# Side-chain choices in a minibinder for an FCP1 homology domain

The target is an FCP1 homology domain-containing protein from Gammaproteobacteria, and the sequence shown may be one domain of it. Its binding site consists mostly of loops, with a contribution from helical residues.

Target sequence: MRPTILALDLEGTLISNAVSQIPRSGLYEFLEYAQGQFDELVMFTTVDEVRFRRIAALLVSEGKVPDWFAQLAYTTWSGRTKDLTYVSPTLGEALLFDDHAAYVHPGQEPLWVEVPLFDSPYLAEDEGLLVAKRRLEERMVSLALESFPTGRHEDAQS

Starting minibinder, 76 residues: MKIDFSKEEVLKLFEEEIKKYPEKFKDYEDVELKMFEIFEKLGYPKNYELSMFYDKYMPEVYKLWLKYYLEYLKNQ

The binder meets the site with helix 2, helix 3 and the loop between them. All structures here are computed, so every effect on binding is a prediction rather than a measurement. Each round is compared with the baseline, the best design so far, and its mutations carry forward only if it improves on that design.

## Round 1

What does K46E do in the binder's loop?

Result: Predicted affinity decreases sharply. Lys46 hydrogen-bonds to the backbone of target Val19 and rests against target Gln21, while the glutamate variant cannot be placed reliably. Reversing the charge and removing a hydrogen-bond donor probably both matter.

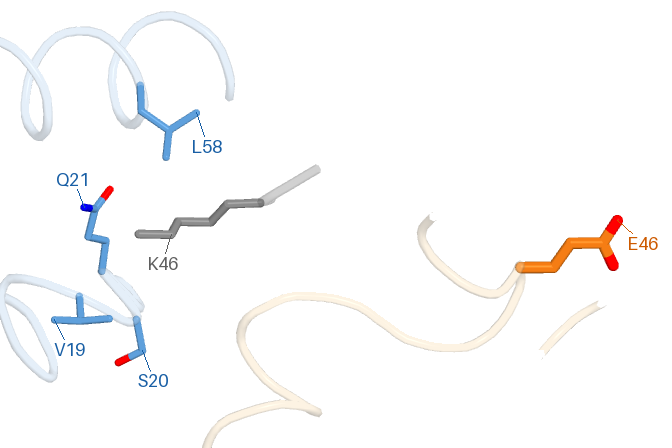
K46E is overlaid on the earlier pose near target Val19 and Gln21, with the old side chain gray, the new one orange and target residues blue. These views use one predicted model apiece and draw its polar contacts as dashes; the text goes by what most predictions agree on, which may be fewer bonds.

## Round 2

How does E29Y in helix 2 fare?

Result: It brings a predicted loss. Glu29 touches target Val19 and forms a salt bridge with target Arg51. Neutral tyrosine cannot supply that charge pairing, a possible cause, although the variant's placement is uncertain.

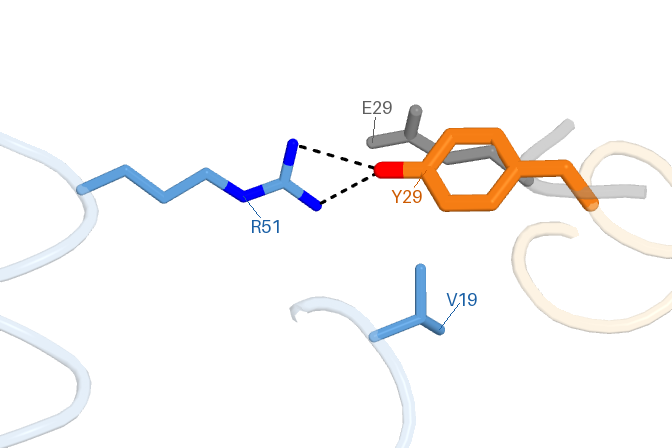
E29Y is shown with target Val19 and Arg51.

## Round 3

What follows from pairing E32T in helix 2 with K46E in the loop?

Result: The predicted loss is large. Glu32 hydrogen-bonds to target Asn17 and lies against target Val19, whose backbone Lys46 engages. The variant has no dependable pose. Since K46E is very costly alone, the effect of the shorter threonine remains unknown.

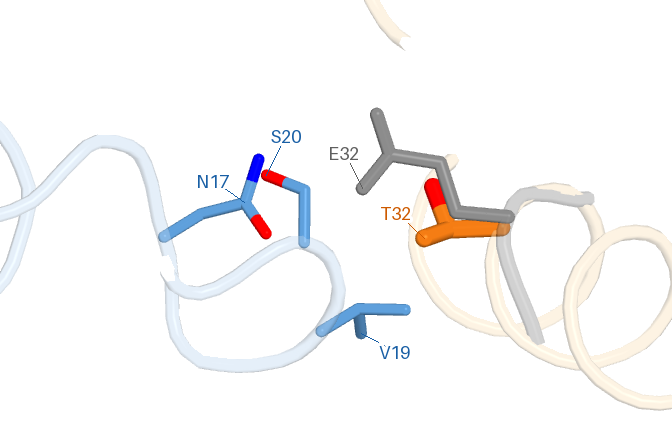
E32T is overlaid on the earlier pose beside target Asn17, Val19 and Ser20.

## Round 4

How does the loop respond to N47S?

Result: Predicted affinity increases, and N47S enters the baseline. Asparagine and the smaller serine both only graze target Glu62, so the contacts do not explain the gain.

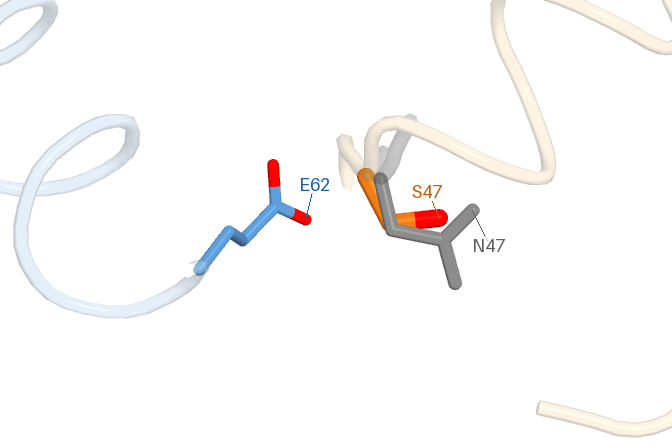
N47S is shown beside target Glu62.

## Round 5

What does S51G do in helix 3?

Result: It causes a large predicted loss. Binder Ser51 hydrogen-bonds to the backbone of target Ser20 and nestles against that residue and target Ile22. The variant cannot be positioned with confidence. Glycine removes the hydroxyl and tends to loosen helices, either of which may matter in this sequence context.

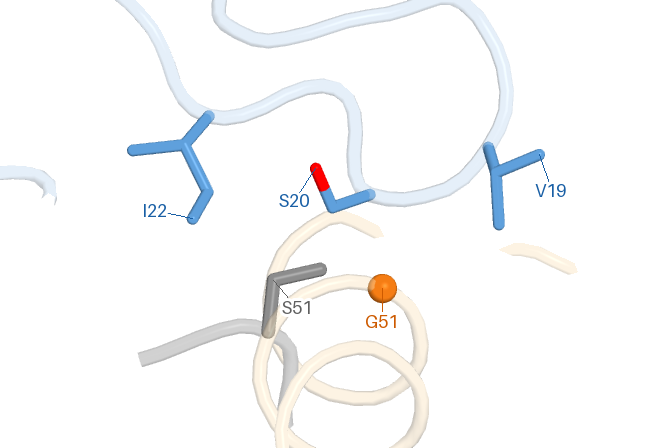
S51G appears with target Val19, Ser20 and Ile22.

## Round 6

How does Y54I in helix 3 fare?

Result: The predicted gain is large, and Y54I joins the baseline. Neither side chain touches the target consistently. Elsewhere, binder Tyr28 gains a hydrogen bond to target Ser120 and binder Glu32 gains one to target Ser20, although binder Glu29 now approaches the like-charged target Glu11. Isoleucine may act indirectly, by changing how the binder's helices sit together.

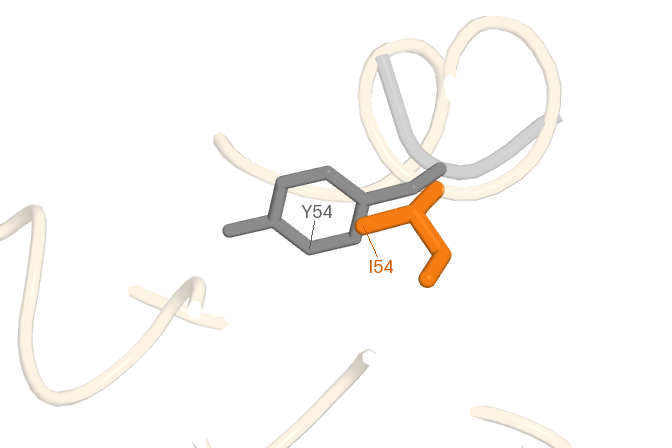
Y54I is shown with no target residue near enough to draw.

## Round 7

What happens with K46W and S47K together in the loop?

Result: Predicted affinity decreases steeply. Trp46 keeps the hydrogen bond to the backbone of target Val19, Lys47 skims target Glu62 as serine does, and binder Ser51 adds contact with target Ser20. These contacts leave the loss unexplained, and neither mutation can be singled out.

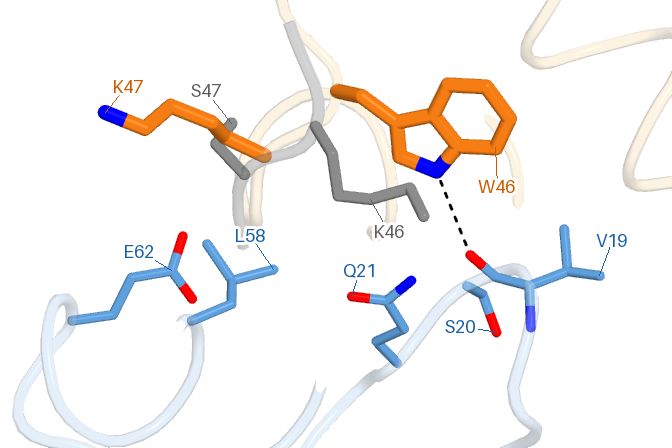
K46W and S47K appear with target Val19, Gln21, Leu58 and Glu62.

## Round 8

How does helix 3 respond to S51W?

Result: A large predicted loss follows. Ser51 sits against target Ile22 and bonds to the backbone of target Ser20, whereas the variant finds no reliable pose. The indole ring is probably too bulky for so close an approach.

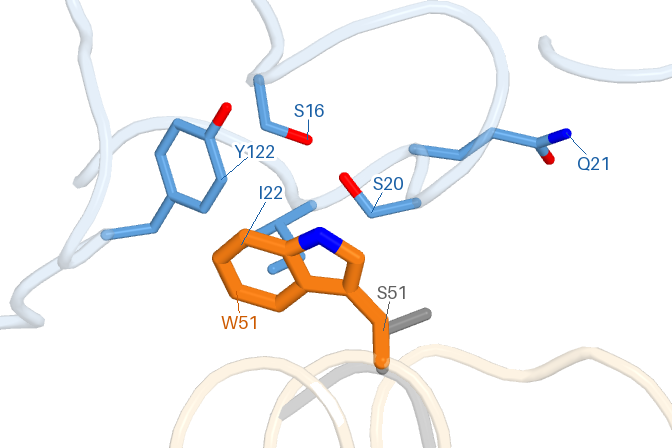
S51W is overlaid on the earlier pose among target Ser20, Gln21, Ile22 and Tyr122.

## Round 9

What comes of combining K46E in the loop with D55S in helix 3?

Result: Predicted affinity decreases greatly. Glu46 trades the bond to the backbone of target Val19 for a hydrogen bond to target Gln21 and contact with target Leu58. Asp55 touches the target's Ile22, Pro121 and Tyr122 and hydrogen-bonds to its Ser120 and Tyr122 backbone, while Ser55 makes only a bond to the backbone of target Pro121. That thinner network may contribute, but K46E prevents a clean attribution.

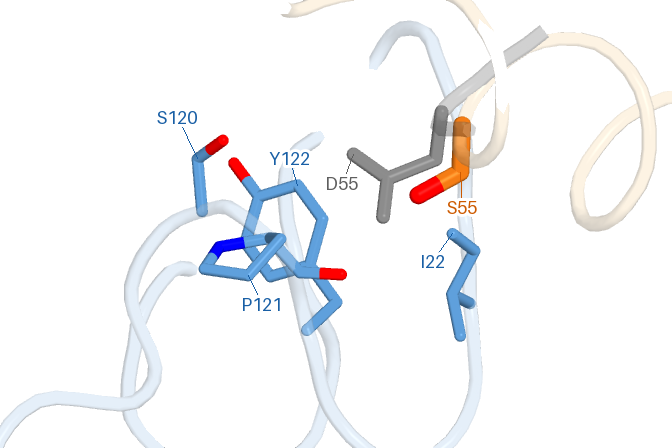
D55S is shown with target Ile22, Ser120, Pro121 and Tyr122.

## Round 10

What do E32F and F36Y do together in helix 2?

Result: They produce a large predicted loss, with no trustworthy pose. In the baseline, Glu32 hydrogen-bonds to target Asn17 and Ser20, and Phe36 covers target Val19 and Ser20. Phe32 cannot make those bonds, and Tyr36 adds a hydroxyl to a nonpolar ring, so either could be responsible.

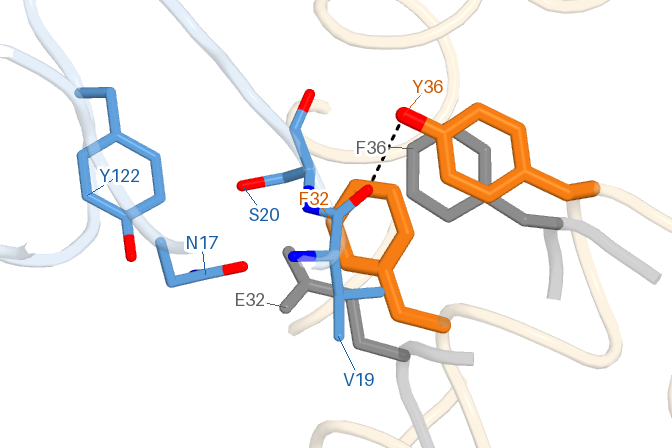
E32F and F36Y appear with target Asn17, Val19, Ser20 and Tyr122.

## Round 11

How does the loop fare with K46R and S47F?

Result: Predicted affinity decreases. Arg46 preserves the positive charge and the bond to the backbone of target Val19, and Phe47, like serine, only brushes target Glu62. The contacts offer no clear cause.

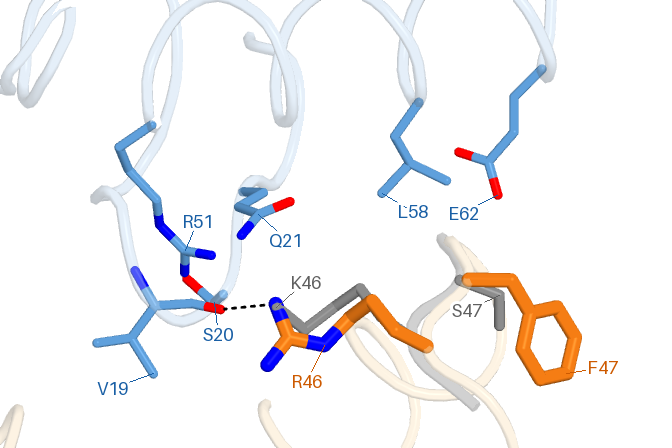
K46R and S47F are shown with target Val19, Gln21, Leu58 and Glu62.

## Round 12

What follows from F36P in helix 2 plus D55H in helix 3?

Result: The pair gives a large predicted loss and an uncertain placement. Proline may distort the helix while removing the ring that covers target Val19 and Ser20. Histidine may fit poorly where aspartate bonds to target Ser120 and the backbone of target Tyr122. Their effects cannot be separated.

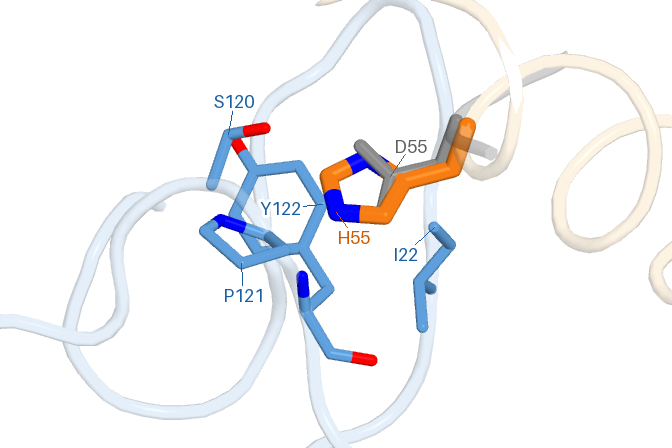
D55H is overlaid on the earlier pose near target Ile22, Ser120, Pro121 and Tyr122.

## Round 13

What does M52Y do in helix 3?

Result: The outcome is a predicted loss. Both side chains contact target Ile22, but binder Asp55 loses touch with it. Binder Tyr48 also gives up its backbone hydrogen bond to target Glu62 while gaining packing against target Gln21, Leu58 and Glu62. The rigid ring may displace neighbors that flexible methionine accommodates.

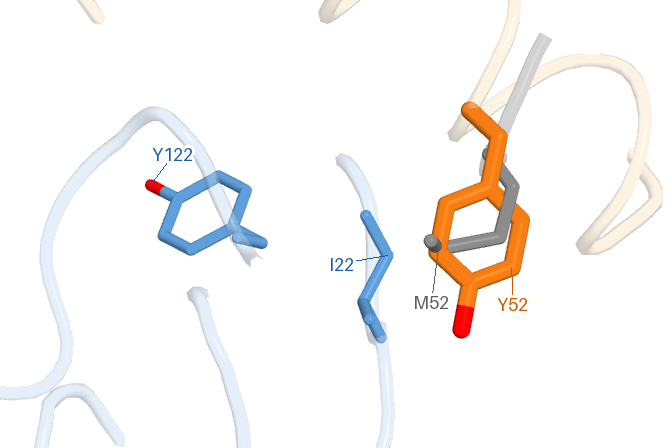
M52Y appears beside target Ile22 and Tyr122.

## Round 14

What happens with S51G and P59K together in helix 3?

Result: Predicted affinity increases, and both mutations enter the baseline. Gly51 lacks serine's bond to the backbone of target Ser20 and hardly reaches target Ile22, which gains contact with binder Tyr48 and loses it with binder Asp55. Neither Pro59 nor Lys59 makes a lasting target contact.

Removing proline may steady the helix enough to tolerate glycine. However, P59K is not tested alone, and the baseline has also acquired Y54I since round 5.

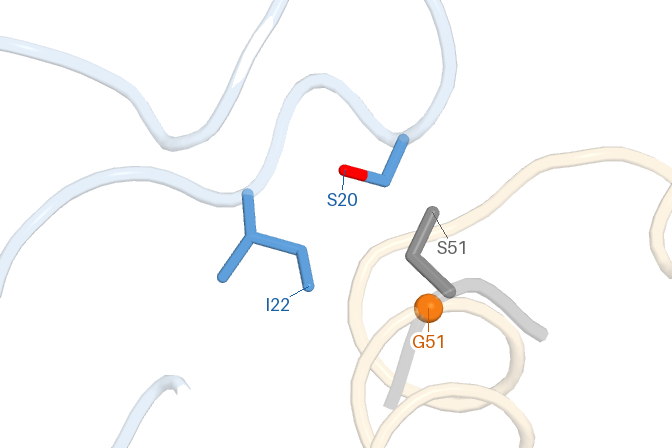
S51G is shown with target Ser20 and Ile22.

## Round 15

How does Y48F in helix 3 fare?

Result: It brings a predicted loss. Phe48 retains tyrosine's contacts with target Ile22, Pro23 and Lys64 and its backbone hydrogen bond to target Glu62. Farther away, binder Glu29 loses contact with target Val19. The hydroxyl seems useful, though the local contacts do not show why.

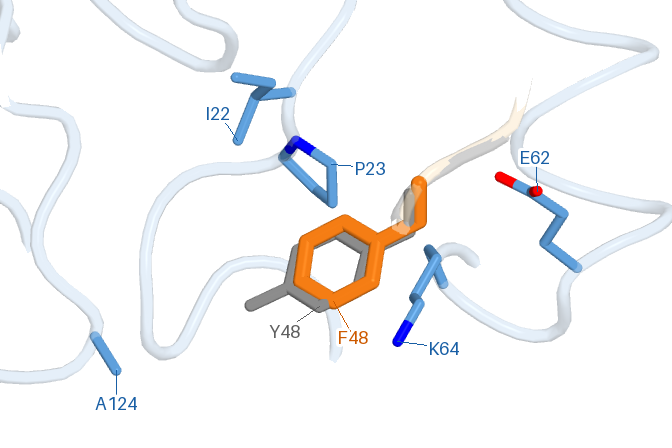
Y48F appears with target Ile22, Pro23, Glu62 and Lys64.

## Round 16

How does helix 2 respond to F36N?

Result: Predicted affinity decreases sharply. Phe36 lies against target Val19 and Ser20, whereas Asn36 scarcely reaches that valine and the binder shifts position. A small polar amide is probably a poor substitute for a broad hydrophobic ring.

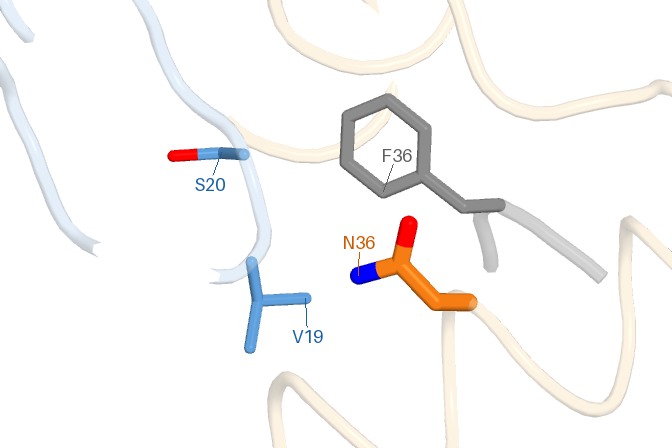
F36N is shown beside target Val19 and Ser20.

## Round 17

What comes of F36R in helix 2 with Y48R in helix 3?

Result: There is a large predicted loss, and no convincing pose emerges. The original rings meet target Val19 and Ser20 at one spot and target Ile22, Pro23 and Lys64 at the other. Charged arginines likely suit these partly nonpolar surfaces poorly, though their individual costs are unknown.

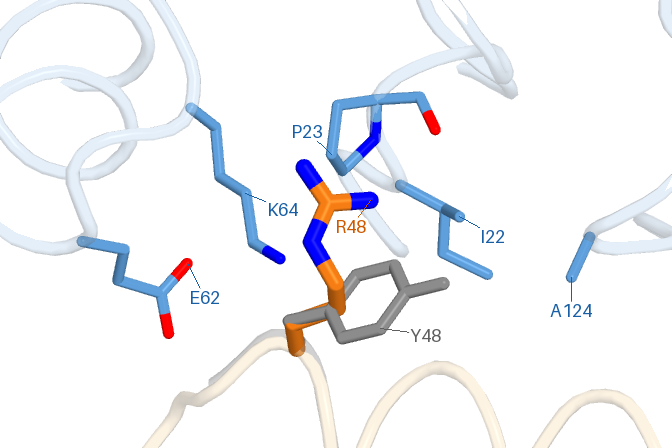
Y48R is overlaid on the earlier pose near target Ile22, Pro23, Glu62 and Lys64.

## Round 18

What does E32W do in helix 2?

Result: Predicted affinity decreases greatly. Glu32 hydrogen-bonds to target Asn17 and Ser20 while touching target Val19, and the variant cannot be reliably placed. This polar spot appears to favor a carboxylate over a bulky ring.

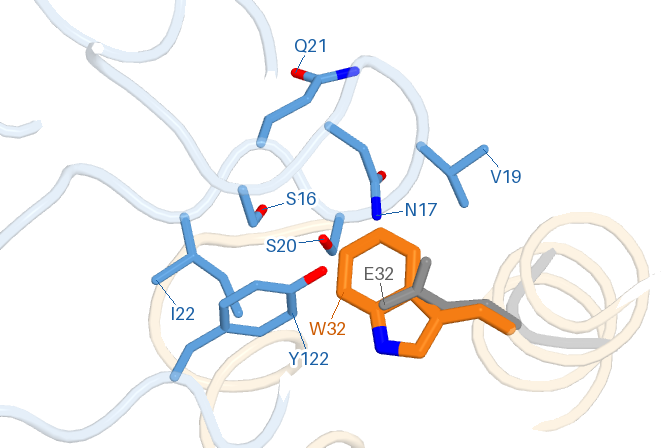
E32W is overlaid on the earlier pose among target Asn17, Val19 and Ser20.

## Round 19

What follows from S47Y in the loop plus M52L in helix 3?

Result: The pair yields a predicted loss. Tyr47 still only grazes target Glu62, and Leu52 keeps contact with target Ile22. Elsewhere, binder Tyr28 loses its bond to target Ser120 and binder Lys46 parts from target Leu58. Those changes may outweigh the benefit of separating binder Glu29 from the like-charged target Glu11.

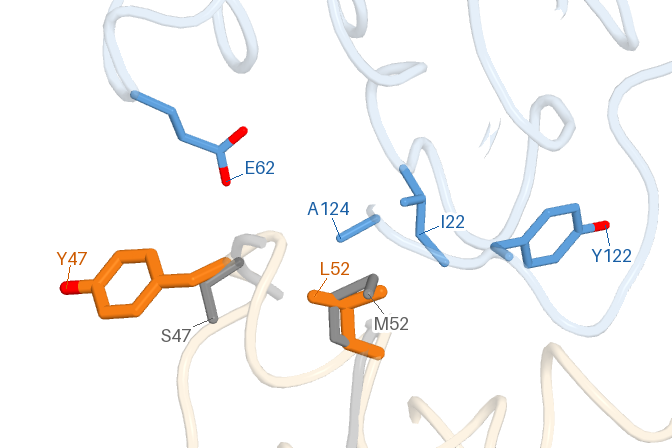
M52L and S47Y appear with target Ile22, Glu62, Tyr122 and Ala124.

## The best design

The round 14 design is the best overall, carrying N47S, S51G, Y54I and P59K. It shows a large predicted gain over the start, and its interface is modeled with confidence.

Final sequence: MKIDFSKEEVLKLFEEEIKKYPEKFKDYEDVELKMFEIFEKLGYPKSYELGMFIDKYMKEVYKLWLKYYLEYLKNQ

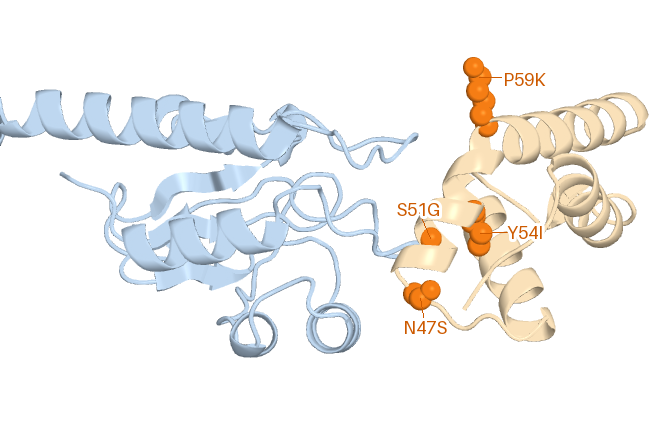
The final complex shows the target in pale blue and the binder in pale orange, with side chains that differ from the start as orange spheres.

## What this target wants from a binder

The predictions favor hydrophobic cover for the target's loop: binder Leu33 and Phe36 on target Val19, binder Met52 on target Ile22, and binder Tyr48 across target Ile22 and Pro23. Around these, they favor well-placed hydrogen-bonding groups. Binder Glu32 reaches target Asn17 and Ser20, and binder Lys46 donates to the backbone of target Val19. Binder Tyr28 and Asp55 engage target Ser120, with the aspartate also bonding to the backbone of target Tyr122.

Binder positions with little direct contact matter too, with serine favored at 47 and isoleucine at 54. Position 51 appears to need a small residue, and glycine is favored only in a design that also has Ile54 and Lys59.

In the binder, the predictions argue against aromatic rings at 29, 32, 51 and 52, negative charge at 46, a small polar residue at 36 and removal of the Tyr48 hydroxyl. Even a mutation that preserves its own contacts can lower predicted affinity, so each is best judged across the whole interface.